# Side-chain substitutions in a minibinder against 3-hydroxyacyl-ACP dehydratase

The starting design was an 83-residue minibinder that laid its second and third helices against a 3-hydroxyacyl-ACP dehydratase from Bacteroidota.

Target sequence: MTNAQPYIPQQPPFVMVDYLLECSEHSAVTQFSIRPENIFVQNGQLAEPGLIENIAQTAAAQAGFISHKAGLPPPVGFIASIDNLEIFALPAVEKTLTSTVEVTNRVFNVAIISGKVACGGQMLARCEMKIFLQPGE

Starting design: MDKEKMKEVLEELEDLLEKLESKNEPLPNQFIHFFELFGLIQEKVDISKETFKEGVKNILKAFIKEFDDVDEKDFEKILKKLD

The two are predicted to dock like this:
């Protein structure tokens, strides 16, 4: 397990990924445990924005890992669009999320990713995102 | 929930944060990102008023904790417009 924080631009308390489990030029898998004090926790559950942010930060970790291999800081990303979004369930606090992103295409500085988040083998949400990437500092 | 009212509230929160920048400190990119996130999600998913209000409040509280010159009372007035 590799700490994901060096590969993302976010800092506590805004961090939504704990570990980078797998990473390649086109994919990443992360793990995240839902703490009660998390900014997206409501009524003992991680709310919809938290699931989507977890997917987005998994994409950020993938891009940051690739930049790190090139000796560069993690890039800054902006979500331009979210498409084909489905949310099936909201996970309770203390549960652990496993999230997967695949970079399906790149057009100039836009990464097109397919993402999903699951808990205990149950898919919780999936979507596609278009993310603008800019060099980090 | 009334999506136009959500947009109005997000715009007012953005305006208030811009006034805080008058001290020559830019808004943290993370805060702008979360505003954009809420806007994008509300177009795709029917978020309850409670989820929206509590989510924005929790983000603002985290922001206030990291920056000394932000007053929670100013944001509460804006959020009450969703009632």
């Amino acid at each position: 397990m590799t700490n994901a924080q060096p590969y993302i631009p976010q800092q506590p308390p805004f961090v939504m990924v704990d570990y980078l489990l797998e990473c390649s030029e086109h994919s990443a898998v992360t793990q995240f445990s839902i703490r009660p004090e998390n900014i997206f926790v409501q009524n003992g559950q991680l709310a919809e924005p938290g699931l989507i942010e977890n997917i987005a930060q998994t994409a950020a970790a993938q891009a940051g890992f690739i930049s790190h291999k090139a000796g560069l800081p993690p890039p800054v990303g902006f979500i331009a669009s979210i498409d084909n979004l489905e949310i099936f369930a909201l996970p309770a606090v203390e549960k652990t999320l496993t999230s997967t992103v695949e970079v399906t295409n790149r057009v100039f500085n836009v990464a097109i990713i397919s993402g999903k988040v699951a808990c205990g083998g149950q898919m919780l949400a999936r979507c596609e995102m278009k993310i603008f990437l800019q060099p980090g500092e | 929930m009334d999506k136009e009212k959500m947009k109005e509230v997000l715009e007012e929160l953005e305006d208030l944060l811009e006034k805080l920048e008058s001290k020559n400190e830019p808004l943290p990119n993370q805060f702008i990102h979360f505003f954009e996130l809420f806007g994008l999600i509300q177009e795709k998913v029917d978020i309850s008023k409670e989820t929206f209000k509590e989510g924005v409040k929790n983000i603002l509280k985290a922001f206030i904790k990291e920056f000394d010159d932000v007053d929670e009372k100013d944001f509460e007035k804006i959020l009450k417009k969703l009632d």

On binder helix 2, Phe34 met target Phe14, Ile39, Phe40 and Glu53, while binder Leu37, Phe38 and Ile41 gathered around target Pro49. Binder His33 hydrogen-bonded to target Glu53. Helix 3 lay along the target's loops, with binder Thr51 and Glu54 against target Gln42. All structures and changes in binding described here came from computation, not experiment.

## Trial 1: I59V

The I59V substitution left predicted binding about the same. This helix 3 residue grazed target Ile39 as isoleucine, and Phe14 and Ile39 as valine, so it probably had little packing to lose. The starting design remained the current lead.

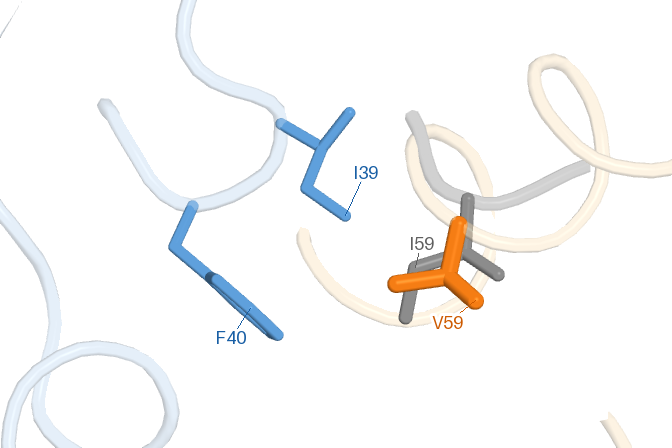
I59V beside target Ile39 and Phe40, with the old side chain gray, the new one orange and target residues blue. Only one of the repeated predictions is pictured each time, with dashes for its possible hydrogen bonds; the text goes by what most predictions agree on, which may be fewer bonds.

## Trial 2: H33N and F34Y

Together, H33N and F34Y made little predicted difference and were not kept. Binder Asn33 lost the histidine's hydrogen bond to target Glu53 and its packing against Ile79. Binder Tyr34 preserved the ring's contacts and added a hydrogen bond to the target Phe14 backbone. The two effects may have offset each other.

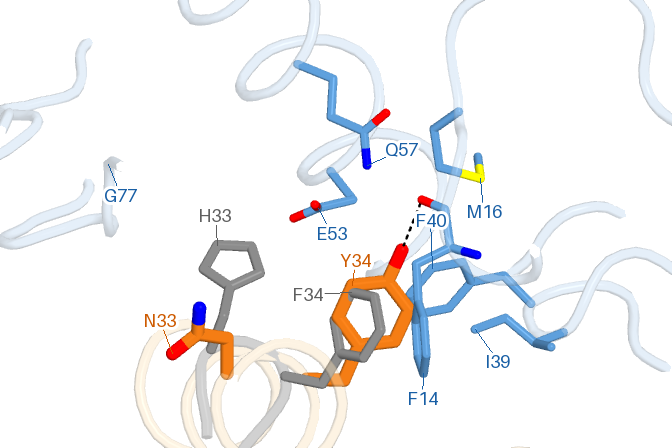
H33N and F34Y among target Phe14, Ile39, Phe40, Glu53 and Gly77.

## Trial 3: F38Y

F38Y was predicted to improve binding and entered the current lead. The phenylalanine had rested on target Pro49, whereas tyrosine also reached target Phe40, as did binder Leu37. Fuller coverage of this hydrophobic patch plausibly explained the gain. Elsewhere, binder Gln30 gained a hydrogen bond to the target Gln11 backbone, while the binder's Thr51 side chain released target Gln42.

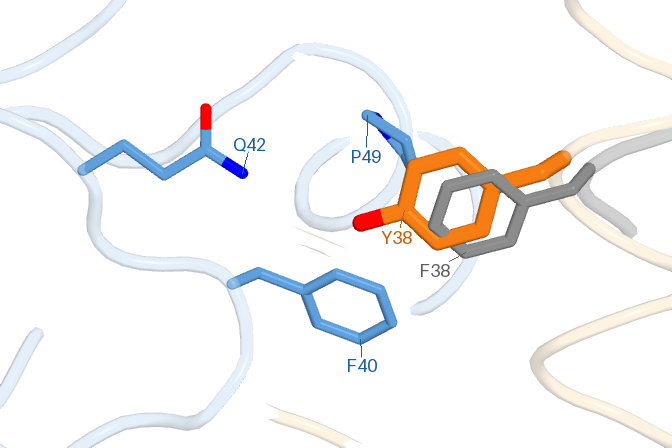
F38Y with target Phe40, Gln42 and Pro49.

## Trial 4: Q30E and L40F

Combining Q30E with L40F gave a predicted loss, and both were discarded. Binder Glu30 retained the glutamine's contacts with target Gln10, Gln11 and Phe14. Binder Phe40 extended beyond target Ile79 to Ala80, Ser81 and Ile82. The contacts did not explain the loss, although the new charge or the bulkier ring may have carried a cost.

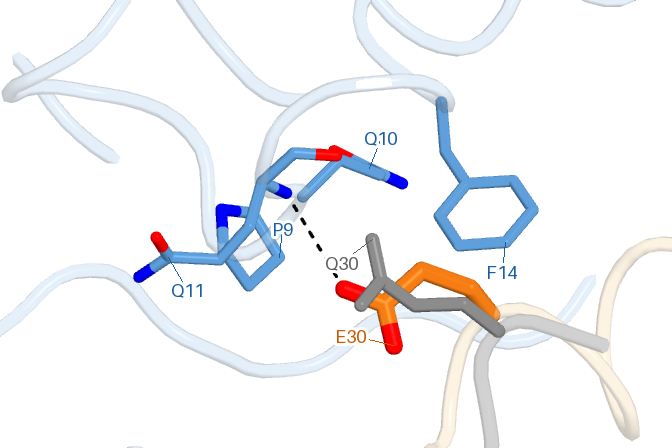
Q30E beside target Pro9, Gln10, Gln11 and Phe14.

## Trial 5: L40M

Predicted binding was essentially unchanged by L40M, so leucine stayed. Methionine kept the contact with target Ile79 and added Ser81 and Ile82. However, binder Gln30 lost its hydrogen bond and binder Leu37 its contact with target Phe40, perhaps cancelling any benefit.

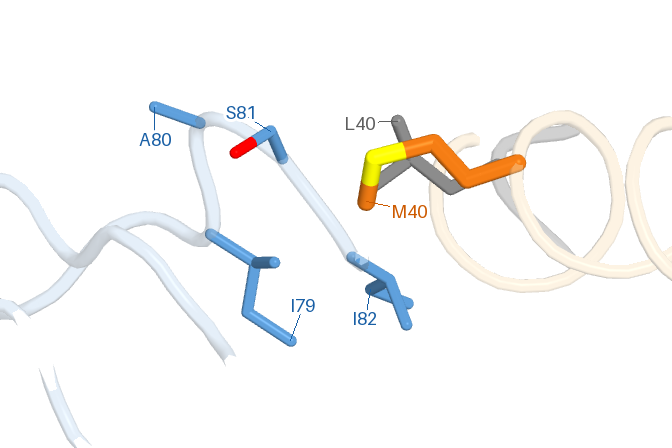
L40M along target Ile79, Ala80, Ser81 and Ile82.

## Trial 6: T51L

T51L, on helix 3, was neutral in the prediction and was set aside. The binder's backbone hydrogen bond to target Gln42 persisted, and leucine added packing against that residue. A polar glutamine probably offered little reward for a larger hydrophobic neighbour.

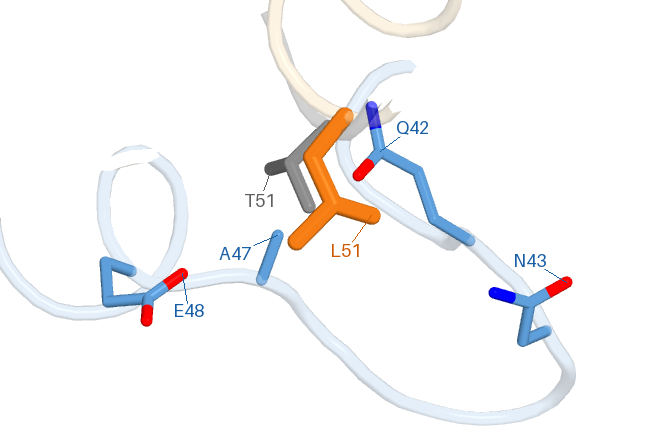
T51L near target Gln42, Asn43, Ala47 and Glu48.

## Trial 7: I41V

A predicted gain followed I41V, which joined F38Y in the current lead. Valine touched target Pro49 and Ile52 just as isoleucine had, while binder Asn58 lost a hydrogen bond to the target Ile39 backbone. The smaller side chain may have let helix 2 settle more comfortably, but the contacts alone did not account for the gain.

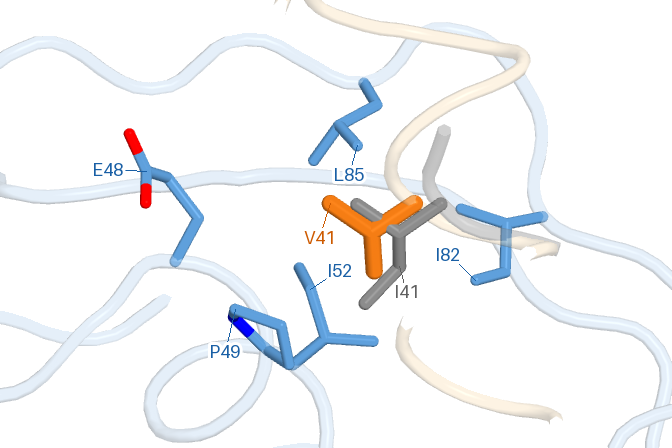
I41V among target Glu48, Pro49, Ile52, Ile82 and Leu85.

## Trial 8: E54G

E54G had no appreciable effect on predicted binding and was not adopted. Glycine gave up most of the glutamate's contact with target Gln42, and binder Thr51 lost its backbone hydrogen bond there. New packing of binder Val45 on target Ile87, and of binder Asn58 on target Ile39, may have compensated.

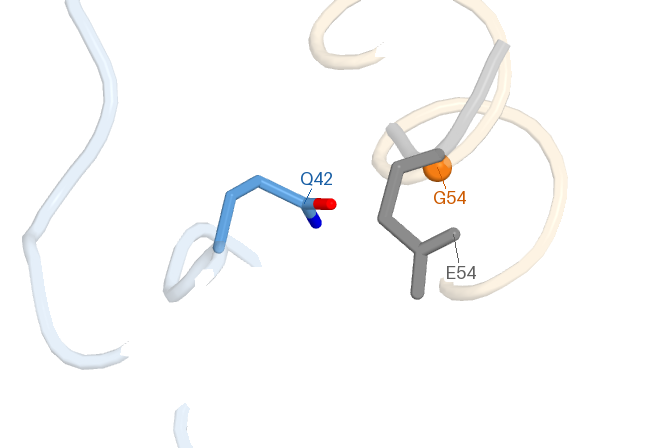
E54G opposite target Gln42.

## Trial 9: Q30T and H33K

The pair Q30T and H33K was predicted to impair binding and was dropped. Binder Thr30 kept target Phe14 but no longer reached Gln10. Binder Lys33 left target Glu53 and Ile79 for the Gly77 backbone and Phe78, forming no salt bridge with the glutamate despite its charge. Either substitution could have caused the loss.

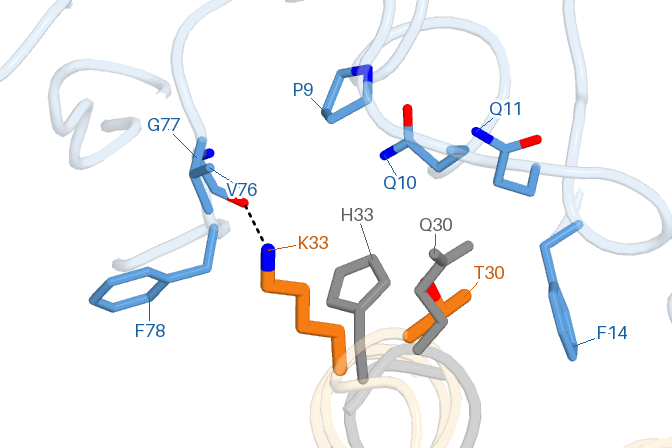
Q30T and H33K with target Gln10, Phe14, Gly77 and Phe78.

## Trial 10: F34L and L40M

With F34L and L40M, predicted binding stayed level, and the current lead stood. Binder Leu34 held target Phe14 and Phe40 but relinquished Ile39 and Glu53, while binder Met40 again spread along the target strand. Since L40M alone had been neutral in an earlier design, a ring at binder position 34 appeared dispensable.

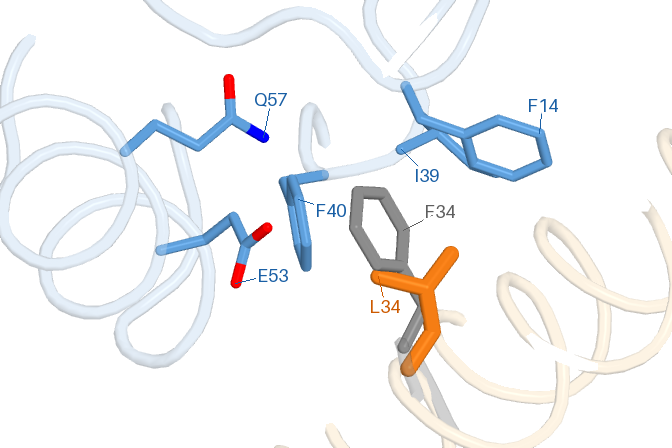
F34L among target Phe14, Ile39, Phe40 and Glu53.

## Trial 11: F34W and K44M

F34W with K44M produced a predicted loss, and neither was retained. Tryptophan kept the phenylalanine's partners and added a hydrogen bond to target Glu53. Methionine lay against target Ile82 and Leu85 but could not replace the lysine's hydrogen bond to the Ile82 backbone. That missing bond or crowding by the indole might have been responsible.

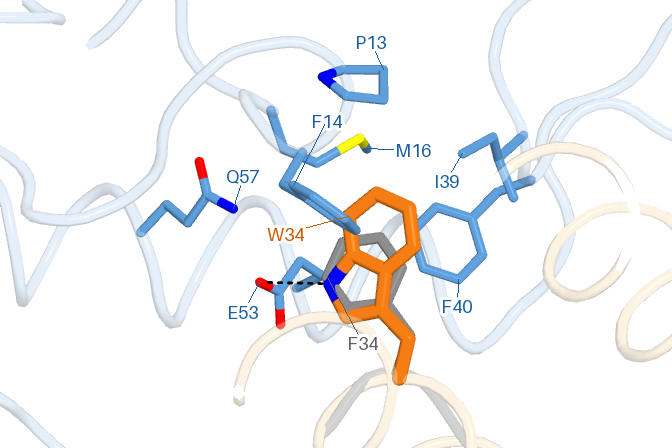
F34W among target Phe14, Ile39, Phe40 and Glu53.

## Trial 12: Q42N and E54Q

The binder substitutions Q42N and E54Q brought a predicted gain and were carried into the current lead. Binder position 42 had no lasting target contact before or after. Binder Gln54 stayed against target Gln42, which binder Thr51 now engaged through its side chain instead of its backbone. Removing the charge may have favored this polar arrangement, though neither substitution was tested alone.

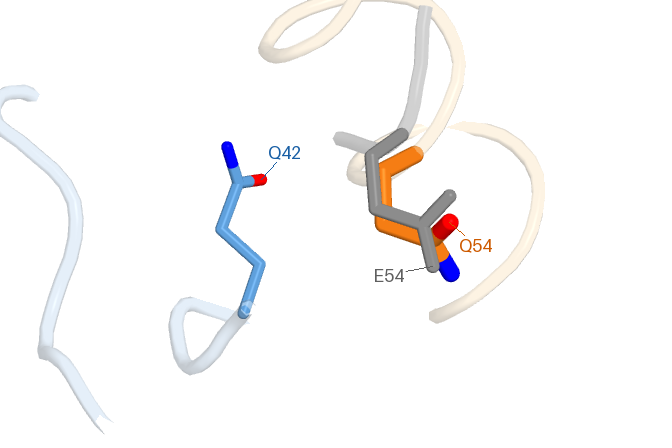
E54Q opposite target Gln42.

## Trial 13: L37Q and N58H

L37Q and N58H led to a large predicted loss and were rejected. Binder Leu37 had nestled among target Phe40, Pro49, Ile52 and Glu53, and binder Asn58 had hydrogen-bonded to the backbone of target Ile39 and Val41. The variant could not be placed reliably, leaving its contacts unknown. Burying a polar amide or disrupting those bonds could each have been costly.

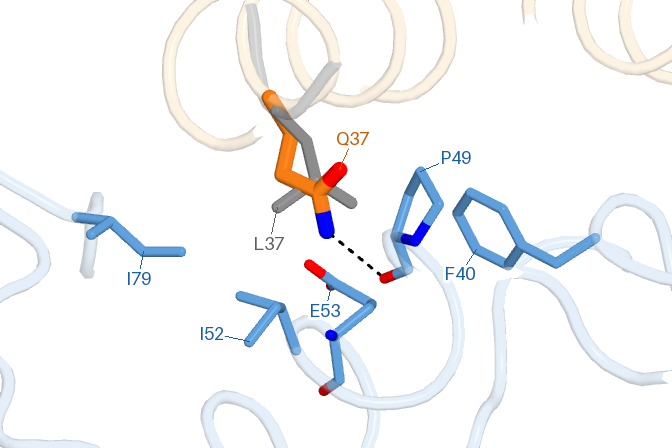
L37Q with target Phe40, Pro49, Ile52, Glu53 and Ile79.

## Trial 14: F31W

F31W scarcely altered predicted binding and was not taken forward. Tryptophan rested against target Phe14, which the phenylalanine had only brushed. Several binder residues already touched that ring, so further coverage may have added little.

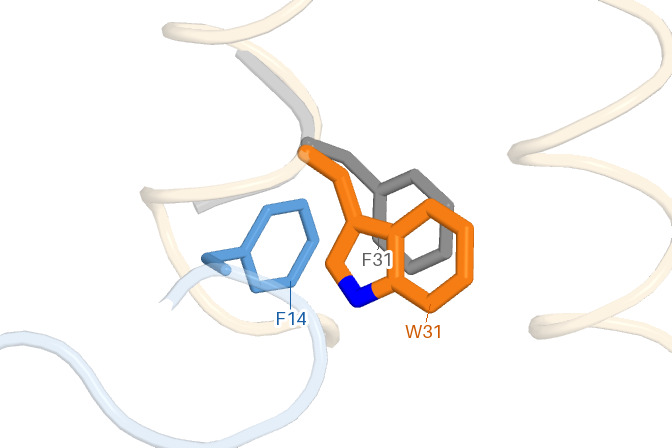
F31W beside target Phe14.

## Trial 15: Y38K

Y38K was predicted to impair binding severely, so tyrosine was retained. Lysine lost target Phe40 and only skimmed Pro49, and the binder's loop residues Val45 and Ile47 shed their hydrophobic contacts. A flexible, charged side chain seemed poorly suited to this nonpolar surface.

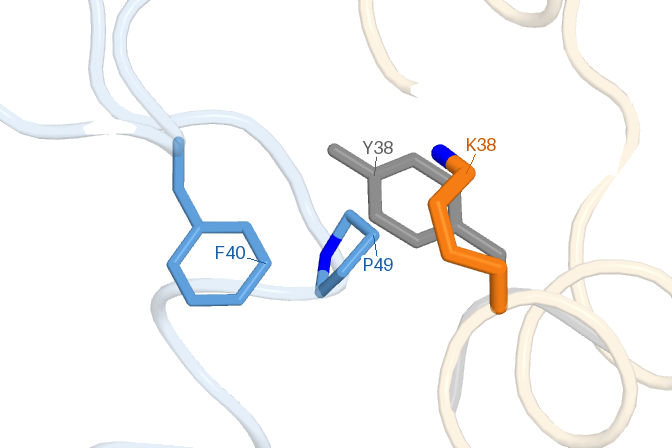
Y38K beside target Phe40 and Pro49.

## Trial 16: Y38L

Y38L gave a predicted loss, smaller than that with lysine, and was discarded. Leucine maintained contact with target Pro49 but not Phe40. Of the four residues examined at binder position 38, only tyrosine spanned both, suggesting that reach mattered as well as hydrophobicity.

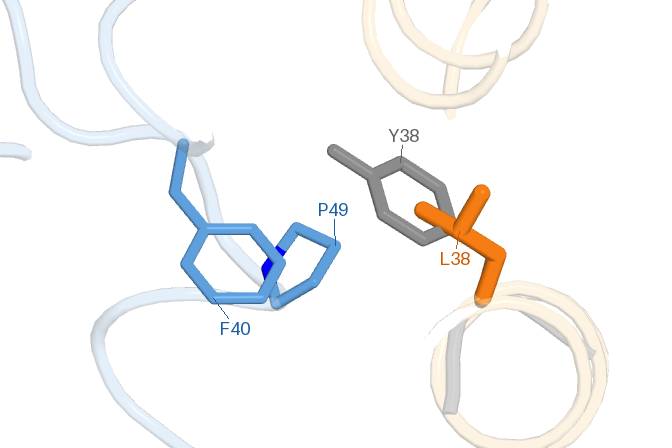
Y38L beside target Phe40 and Pro49.

## Trial 17: N29E and Q30R

No clear change in predicted binding came from N29E with Q30R, and neither was kept. Binder position 29 had no persistent target partner in either form. Binder Arg30 stayed on target Phe14 but lost the hydrogen bond to the Gln11 backbone, which therefore seemed inessential.

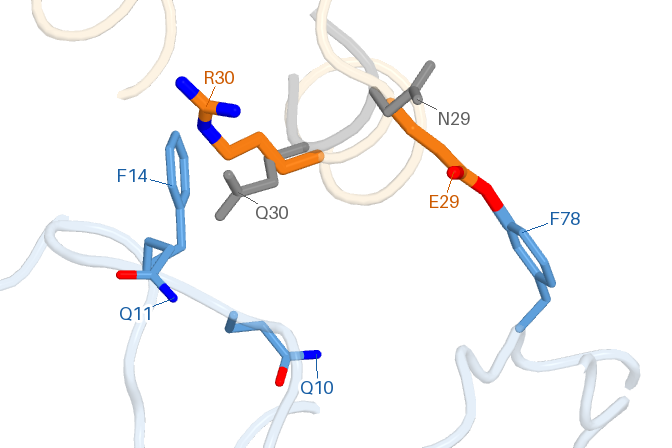
N29E and Q30R near target Gln10, Gln11, Phe14 and Phe78.

## Trial 18: H33L and L37F

Pairing H33L with L37F caused a large predicted loss, leaving the current lead in place. Binder Leu33 lost the histidine's hold on target Glu53 and Ile79. Binder Phe37 kept the leucine's partners and reached target Ile79 as well. The missing hydrogen bond, an oversized ring or both could have contributed.

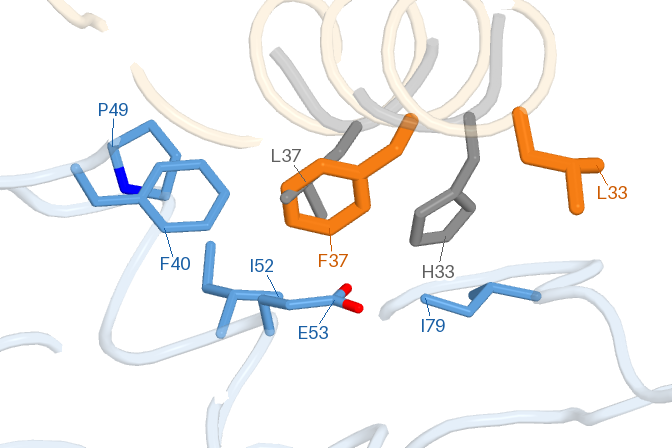
H33L and L37F among target Phe40, Pro49, Ile52, Glu53 and Ile79.

## Trial 19: L37Y

On its own, L37Y was predicted to impair binding greatly and was rejected. Tyrosine reached target Ile79 and hydrogen-bonded to the backbone of Pro49 and Glu53. Meanwhile, binder His33 lost both of its target partners, and binder Tyr38 lost target Phe40. The larger ring apparently made its contacts at its neighbours' expense.

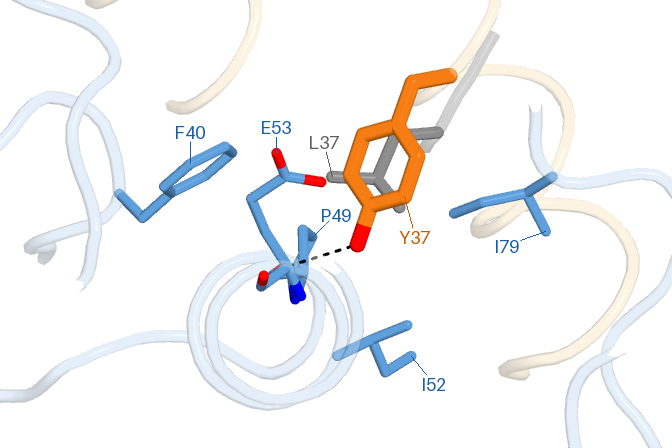
L37Y among target Phe40, Pro49, Ile52, Glu53 and Ile79.

## The final design and the target's preferences

The best design emerged from trial 12 and carried F38Y, I41V, Q42N and E54Q. It showed a large predicted gain over the start, with moderate confidence in the modelled interface.

Final design: MDKEKMKEVLEELEDLLEKLESKNEPLPNQFIHFFELYGLVNEKVDISKETFKQGVKNILKAFIKEFDDVDEKDFEKILKKLD

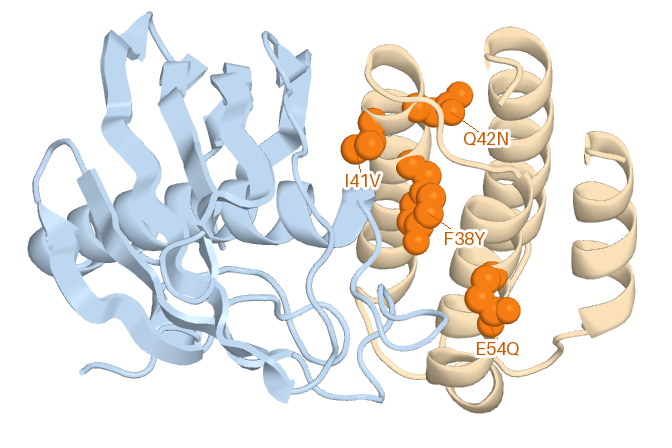
The final complex, with the target pale blue, the binder pale orange and side chains that differ from the start as orange spheres.

The predictions favored a closely fitted hydrophobic face on binder helix 2, covering target Phe40, Pro49 and Ile52. The preferred binder residues were leucine at 37, tyrosine at 38 and the compact valine at 41. Binder position 34 appeared to accept phenylalanine, tyrosine or leucine against target Phe14.

Around this core, the favored design placed polar side chains: binder His33 at target Glu53, binder Lys44 and Asn58 at the target backbone, and uncharged binder Thr51 and Gln54 at target Gln42. Their individual importance was less certain, because most were changed only in pairs. Extra packing at binder positions 31, 40 and 51 brought no predicted benefit. Above all, the predictions argued against lysine or leucine at binder position 38, and against an aromatic ring, or possibly a polar amide, at position 37.